Student: The target is the Holliday junction branch migration complex subunit RuvA from Legionellales.

Target sequence: MIGWLHGQIIDKHQPGKLVLDVNGVGYDVETSLNTFFQIENGNQPVGLHIHTIVREDALLLYGFLDKEERSLFRSLIKVNGVGPKLAMTVLSSISPKEFIQCIHQENAALLTKLPGIGKKTAERLVVEMRDSIKQFDGSVSDTFQKQAGSTHSQQEAISALEALGYKPQEAWKVMNKIDNGNKSCEQLIREALQILSSR

Starting nanobody, with both chains numbered sequentially: QLQLVESGGGLVQAGGSLRLSCTASGSDYFMGWFRQGPGKEREFVASILVISGRTYYADSVKGRFTISRDNAKNTLYLQMNSLKSEDTAVYYCAAYPPKSFGGSSVHWGKGTRVTVSS

This is the structural model for those sequences.
Amino acid sequence: MIGWLHGQIIDKHQPGKLVLDVNGVGYDVETSLNTFFQIENGNQPVGLHIHTIVREDALLLYGFLDKEERSLFRSLIKVNGVGPKLAMTVLSSISPKEFIQCIHQENAALLTKLPGIGKKTAERLVVEMRDSIKQFDGSVSDTFQKQAGSTHSQQEAISALEALGYKPQEAWKVMNKIDNGNKSCEQLIREALQILSSR
Amino acid sequence: QLQLVESGGGLVQAGGSLRLSCTASGSDYFMGWFRQGPGKEREFVASILVISGRTYYADSVKGRFTISRDNAKNTLYLQMNSLKSEDTAVYYCAAYPPKSFGGSSVHWGKGTRVTVSS
Repeated sequence: MIGWLHGQIIDKHQPGKLVLDVNGVGYDVETSLNTFFQIENGNQPVGLHIHTIVREDALLLYGFLDKEERSLFRSLIKVNGVGPKLAMTVLSSISPKEFIQCIHQENAALLTKLPGIGKKTAERLVVEMRDSIKQFDGSVSDTFQKQAGSTHSQQEAISALEALGYKPQEAWKVMNKIDNGNKSCEQLIREALQILSSR
Repeated sequence: QLQLVESGGGLVQAGGSLRLSCTASGSDYFMGWFRQGPGKEREFVASILVISGRTYYADSVKGRFTISRDNAKNTLYLQMNSLKSEDTAVYYCAAYPPKSFGGSSVHWGKGTRVTVSS
């Protein structure tokens, strides 16, 4: 089973589909649209967490920027009536955070707006994923702490940036560049905003 | 059957503005703009997610281009300001029909030409 690929993008012409060149081997990888549009076109290599599905006539690779999105995908496909196509539709239509909020709020009505999701499937998602998303609340919090590799000041600064509307991955990226372990929360926020606001 | 009709292309001087539109029949899933410059591969320009309304932009157009959508008219817009000669391209509207994700083809419009002269 393939769990991770790290390489150069050599084909990104179709939304949600890319080819990674890993030491001369091109892997066809499908991603969510959220993931697809976050990946920059450039010469830098990209790393993706992979979920592998093996069929008699296919080896399907689904790629994710982080383990949390892959875990959410894996939980989605366990729901009766939800296959990989529908799970990727969910992750392409709504962010992982927004989806988790829908489940917490029992907002089946919003889920019915997703392509291929009717009222019964939306209600099943709300009911069957209620316990599964508890791991993501803990995992998101734990992964945020682990991903940050962080001091208390860094964690507070990241939370403040999220409150200002910045995405956690963007905030964490900037914090890793500026945090040397000796800066206050206020200093980290100020320096991060200078970078993020300069675009 | 999904149909995409782009309009708003034309000739404009550098520093000028254009507004592209794309009307789609029957798609509420994904809409975005791609472009293909002379002798280049098609590249991503901007996208908007249907449910969240989140927008994404290529670095080369951030701050100059704005994508928006009128859900009642099922119409996608690209406001292009401060145009540069590098923006000269055929601009394509792209959509995923609701029944086609995960192995289905992206629907492309015919494209609208944008030429930026110095």

All structures and outcomes here are predicted rather than measured, so real binding may differ. What does Ser47→Asn + Phe101→Met do in the binder?

Tutor: The mutant is about level by the score, so the starting design remains our reference. Ser47 rests against target Phe37, whereas asparagine finds no steady partner. Phe101 covers the target's helical Met88, Thr89 and Ser92, while methionine only grazes target Lys85. The pose shifts and binder Pro98 settles onto target Pro115, perhaps offsetting those losses.

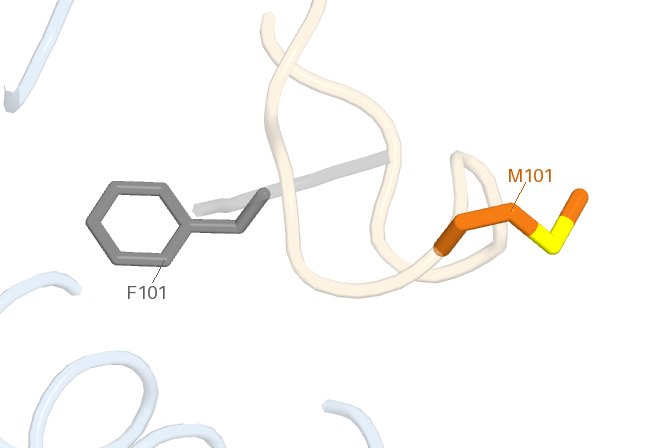
Phe101→Met, with the old binder laid onto the new pose, shows the old side chain in gray and the new in orange, with no target residue (blue in other close-ups) near enough to draw. Here and below, any dashes link polar atoms that lie close in one sampled model; the text follows the consensus of the predictions, so the two can differ.

Student: What about Tyr56→Arg + Tyr96→Phe?

Tutor: It is expected to be a weaker binder. In the reference, Tyr56 hydrogen-bonds to target Asn34 and lies against target Phe37, while Tyr96 hydrogen-bonds to the backbone of target Pro15. Arginine removes one aromatic ring, and phenylalanine removes the other's hydroxyl. Either could matter, but the mutant cannot be placed reliably.

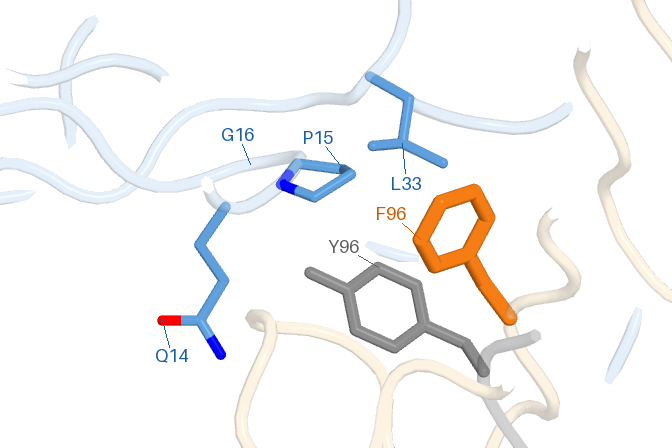
Tyr96→Phe is shown with target Gln14, Pro15, Gly16 and Leu33.

Student: How does Leu49→Tyr + Arg54→Lys fare?

Tutor: This pair is inferior by the score. Leu49 lightly brushes target Leu33, Asn34, Ser92 and Ser93, and Arg54 skims target Asn34 and Ser95. The mutant's placement is uncertain. Since lysine keeps the positive charge, crowding by the tyrosine ring is a plausible but unproven cause.

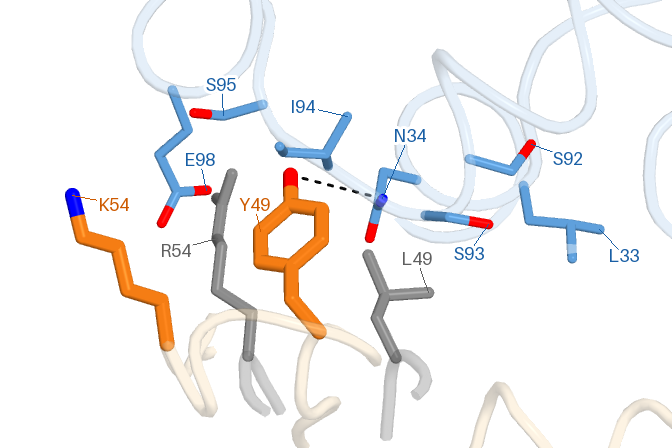
Leu49→Tyr + Arg54→Lys appears with target residues including Leu33, Asn34, Ser93 and Ser95.

Student: And Ser47→Phe + Pro98→Phe?

Tutor: By the score, little changes, and the reference stays. Phe47 reaches target Leu33 as well as Phe37, and Phe98 sits more fully against target Pro115. But the pose shifts, and binder Phe34 and Glu41 lose their packing against target Pro15 and His13, respectively. The gains and losses may cancel.

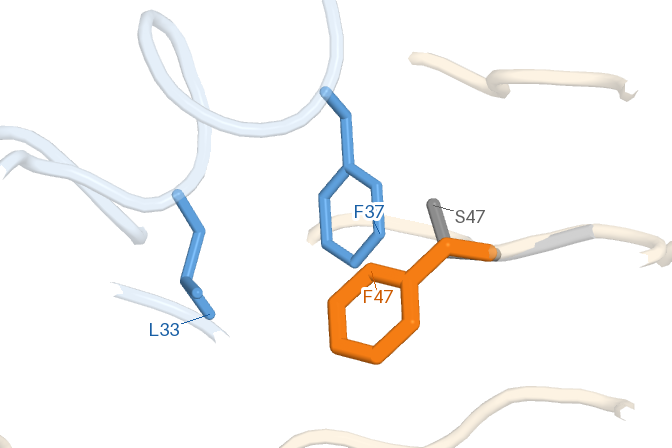
Ser47→Phe is drawn beside target Leu33 and Phe37.

Student: What happens with Tyr29→Phe + Leu49→Ile?

Tutor: The mutant is superior by the score and becomes the reference. Tyr29 hardly reaches target Pro115, but Phe29 nestles against target Leu33, Thr89 and Pro115. Ile49 trades leucine's glancing contacts for a closer fit against target Ser93. Dropping the hydroxyl may suit the largely nonpolar patch around Phe29, though either substitution could account for the gain.

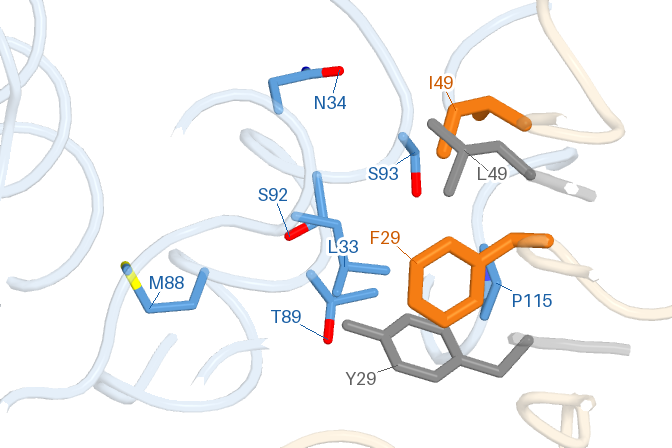
Tyr29→Phe + Leu49→Ile is shown with target residues including Leu33, Thr89, Ser93 and Pro115.

Student: How does Tyr56→Phe + Pro98→Tyr compare with that?

Tutor: It roughly ties by the score and is not kept. Phe56 gives up the hydrogen bond to target Asn34 but still meets target Phe37 and adds Gln38. Tyr98 makes fuller contact with target Pro115. The bond may be dispensable while the ring remains, unless the new contacts compensate for it.

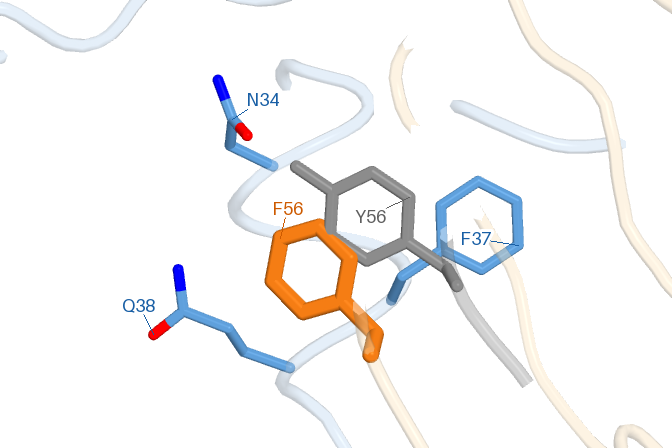
Tyr56→Phe appears with target Asn34, Phe37 and Gln38.

Student: What does Pro98→Val do alone?

Tutor: Predicted binding is about the same, so proline stays. Valine turns a faint contact with target Pro115 into a closer one, as phenylalanine and tyrosine do. None of those mutants pulls ahead, suggesting that extra packing here is worth little.

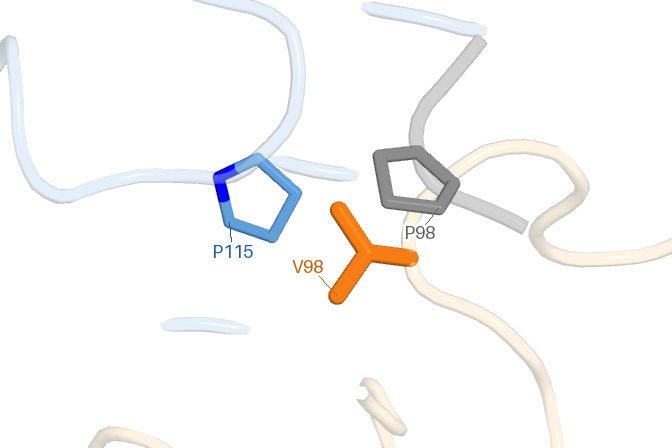
Pro98→Val is drawn beside target Pro115.

Student: What about Phe29→Trp + Tyr56→Val?

Tutor: A weaker binder is expected, and its position on the target is unclear. Tryptophan may be too large for Phe29's place among target Leu33, Thr89 and Pro115. Valine can supply neither Tyr56's hydrogen bond to target Asn34 nor its broad ring against target Phe37. The two effects cannot be separated.

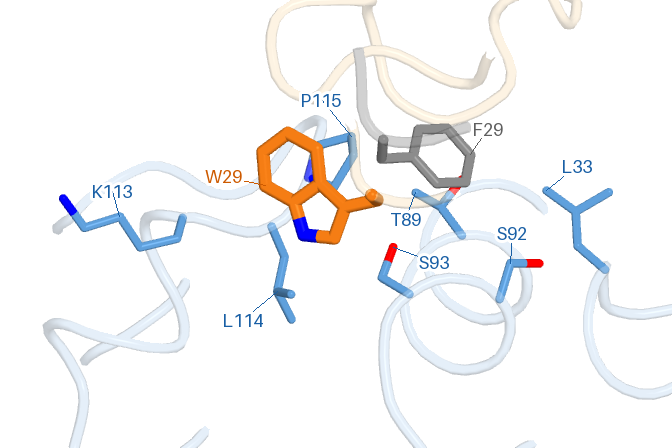
Phe29→Trp is shown with target residues including Leu33, Thr89 and Pro115.

Student: And Ile51→Asp + Gly102→Tyr?

Tutor: That mutant is far inferior by the score, with no dependable pose. Ile51 lies against target Leu114, a hydrophobic neighbor that probably suits a charged aspartate poorly. Gly102 passes lightly by target Glu30 and Lys85, where a large ring might not fit. Either or both could be responsible.

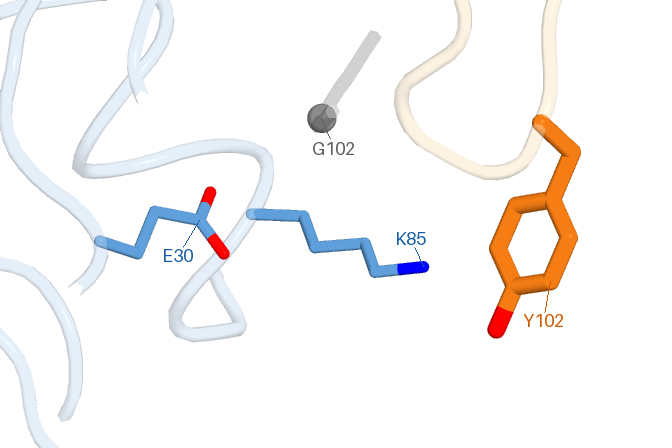
Gly102→Tyr is laid onto the earlier design's pose beside target Glu30 and Lys85.

Student: What is the effect of Ile49→Tyr by itself?

Tutor: It is expected to be a much weaker binder. Isoleucine fits against target Ser93, whereas the tyrosine mutant has no convincing placement. Both mutants with tyrosine here fall behind, which suggests that this spot beside the target helix suits a smaller, aliphatic side chain.

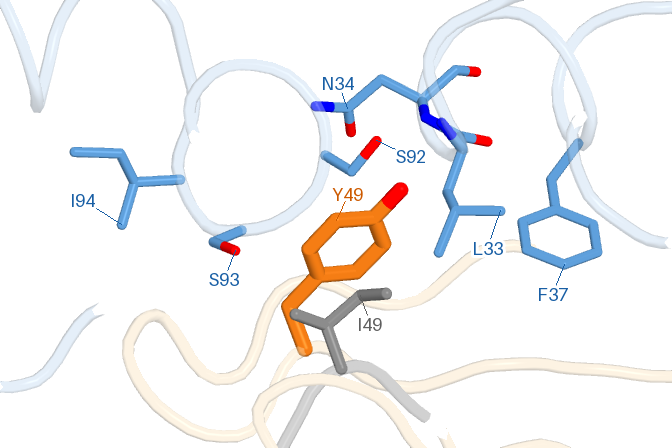
Ile49→Tyr appears with target residues including Leu33, Asn34, Ser92 and Ser93.

Student: How about Gly102→Val?

Tutor: This one is far superior by the score and becomes the reference. Glycine only skirts target Glu30 and Lys85. Valine tucks against target Leu33, Met88 and Thr89, and its backbone hydrogen-bonds to that threonine. Binder Tyr56 also adds packing against target Asn34. A compact hydrophobic side chain seems to fill a space between helical target residues that glycine leaves empty.

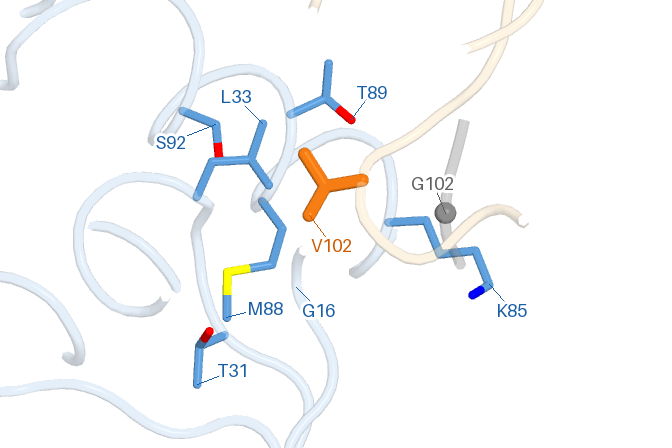
Gly102→Val is shown with target residues including Leu33, Met88 and Thr89.

Student: What comes of Phe30→Arg + Tyr96→Ile?

Tutor: Much weaker binding is predicted, and the pose is unresolved. Phe30 spans target Pro15, Leu33 and Phe37, a nonpolar surface offering little to balance arginine's charge. Isoleucine lacks the hydroxyl that lets Tyr96 bond to the backbone of target Pro15. Both are plausible costs.

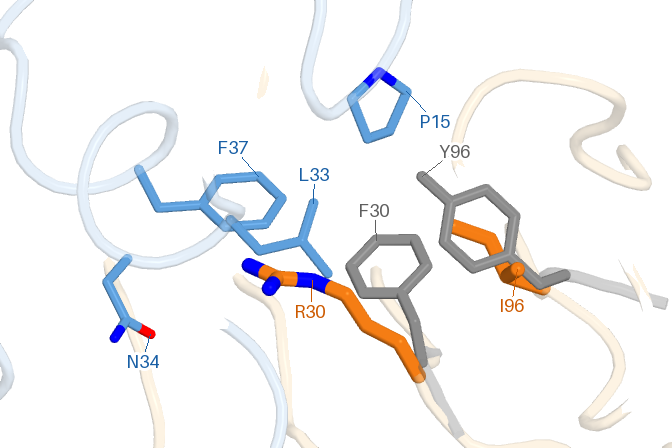
Phe30→Arg + Tyr96→Ile is laid onto the earlier design's pose with target Pro15, Leu33, Asn34 and Phe37.

Student: And Asp28→Thr + Ser105→Asp?

Tutor: The mutant is expected to be a stronger binder, and both substitutions enter the reference. Position 28 has no steady target contact before or after. Ser105 brushes target Gln14, and Asp105 also brushes target Lys17, so charge attraction might help. Elsewhere, binder Tyr96 gains contact with target Leu33 while binder Phe29 loses it. These contacts do not clearly explain the gain.

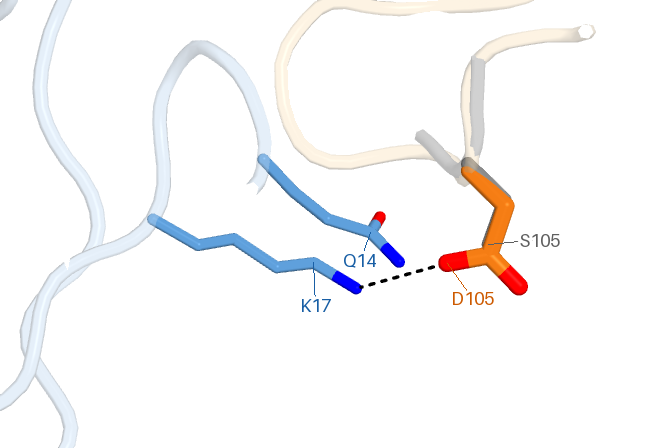
Ser105→Asp appears with target Gln14 and Lys17, the old binder laid onto the new pose.

Student: How does Tyr56→Pro + Tyr96→Trp do?

Tutor: By the score, it is far inferior. Pro56 still meets target Phe37, and Trp96 lies against target Pro15 and Leu33, but the tyrosines' hydrogen bonds to target Asn34 and the Pro15 backbone both disappear. Nonpolar contact apparently cannot make up the difference, and proline may also strain the binder's backbone.

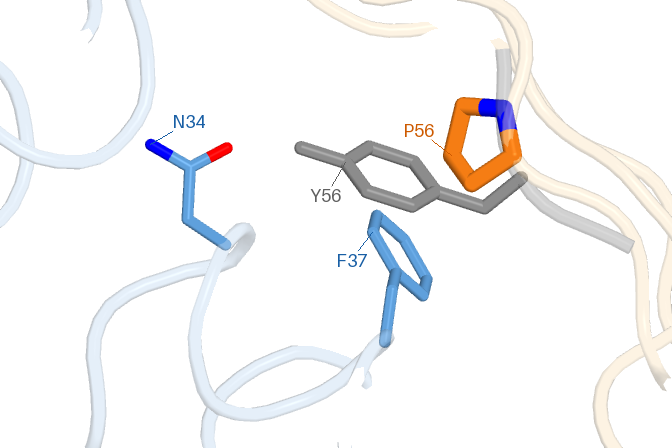
Tyr56→Pro is drawn beside target Asn34 and Phe37.

Student: What about Tyr96→Ile + Val106→Ile?

Tutor: The prediction is a much weaker binder. Ile106 keeps valine's contact with target Pro15, but Ile96 loses both the hydrogen bond to that residue and the contact with target Leu33. Binder Val102 also parts from target Met88. Every mutant replacing Tyr96 falls behind, which points to its importance, although none changes it alone.

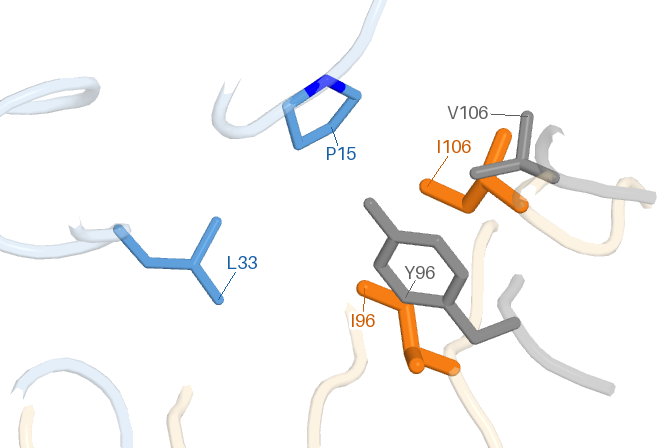
Tyr96→Ile + Val106→Ile is shown with target Pro15 and Leu33.

Student: What does Gly103→Met do?

Tutor: It makes the design far inferior by the score. Glycine's backbone hydrogen-bonds to target Lys17, while methionine holds no lasting contact. Neighboring Val102 loses target Leu33 and Met88, and binder Phe101 loses target Lys85. Glycine probably permits a loop shape that seats all three residues.

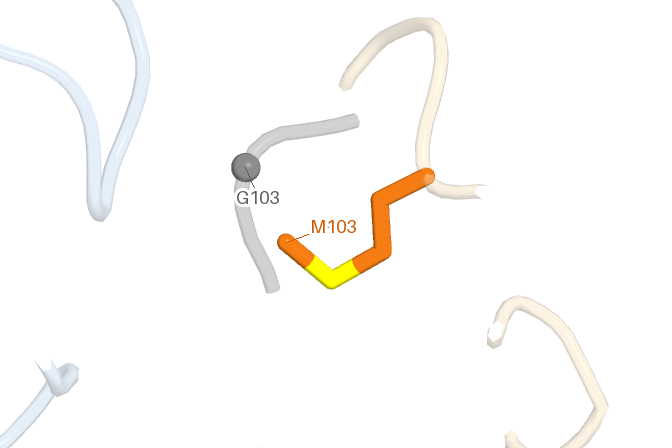
Gly103→Met is shown with the old binder laid onto the new pose and no target residue near enough to draw.

Student: And Ser47→Arg + Ser52→Ile?

Tutor: This mutant is expected to bind much more weakly. Arg47 keeps the contact with target Phe37 and adds a hydrogen bond to target Asn34, while Ile52, like serine, only skims the surface around target Ser93. However, the pose shifts, separating binder Ile49 from target Leu33 and binder Tyr56 from target Phe37. The added bulk may displace more useful contacts than it creates.

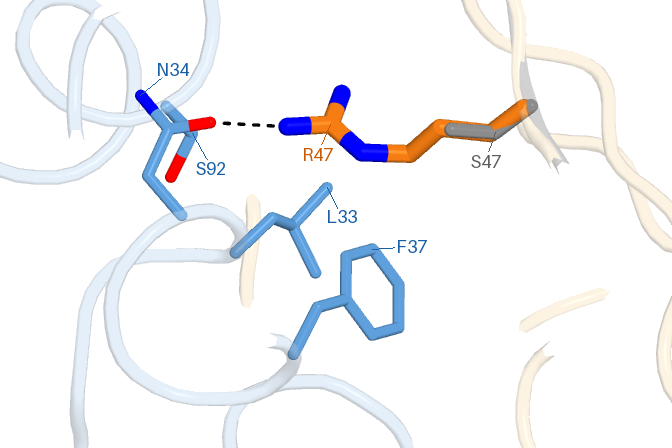
Ser47→Arg appears with target Leu33, Asn34, Phe37 and Ser92, the old binder laid onto the new pose.

Student: How does Val102→Thr compare?

Tutor: Threonine is far inferior by the score. Valine's packing against target Leu33, Met88 and Thr89 and its backbone hydrogen bond give way to faint contacts with target Glu30 and Lys85. Binder Gly103 also loses its bond to target Lys17. Threonine has nearly valine's shape, with a hydroxyl replacing a methyl, so this site appears to need nonpolar character as well as fit.

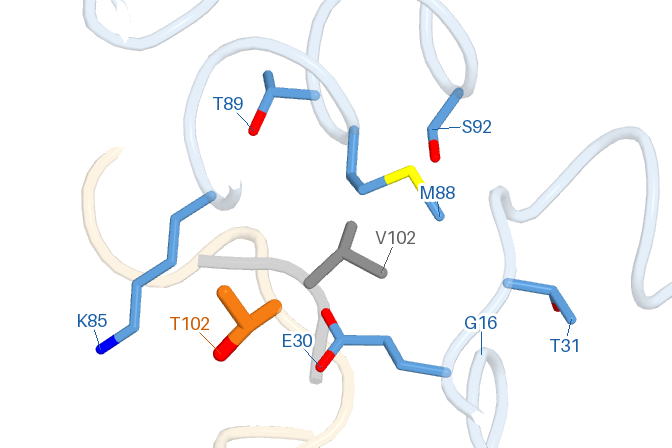
Val102→Thr is shown with target residues including Glu30, Lys85, Met88 and Thr89.

Student: Which design is best overall?

Tutor: The one carrying Asp28→Thr + Tyr29→Phe + Leu49→Ile + Gly102→Val + Ser105→Asp. It is far superior to the start by the score, and its interface is predicted with moderate confidence.

Its sequence is: QLQLVESGGGLVQAGGSLRLSCTASGSTFFMGWFRQGPGKEREFVASIIVISGRTYYADSVKGRFTISRDNAKNTLYLQMNSLKSEDTAVYYCAAYPPKSFVGSDVHWGKGTRVTVSS

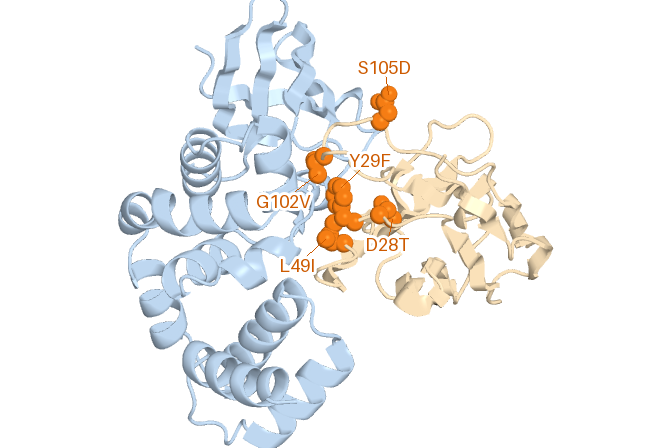
The whole final complex shows the target in pale blue and the binder in pale orange, with side chains that differ from the start as orange spheres.

Student: So what does this target want from a binder?

Tutor: The predictions favor nonpolar cover over target Pro15, Leu33 and Phe37, supplied by binder Phe30, Phe34, Phe44 and Val106. Binder Phe29, Ile49 and Ile51 extend that cover toward target Pro115, Ser93 and Leu114, respectively. The clearest preferences are a compact hydrophobic valine at binder position 102, against target Leu33, Met88 and Thr89, and glycine at 103, bonding through its backbone to target Lys17. Paired substitutions also suggest keeping an aromatic ring at binder position 56 and tyrosine at 96.

The predictions disfavor tyrosine at 49, threonine at 102 and methionine at 103. Less directly, they argue against charges at the hydrophobic positions 30 and 51, and against added bulk that displaces existing contacts.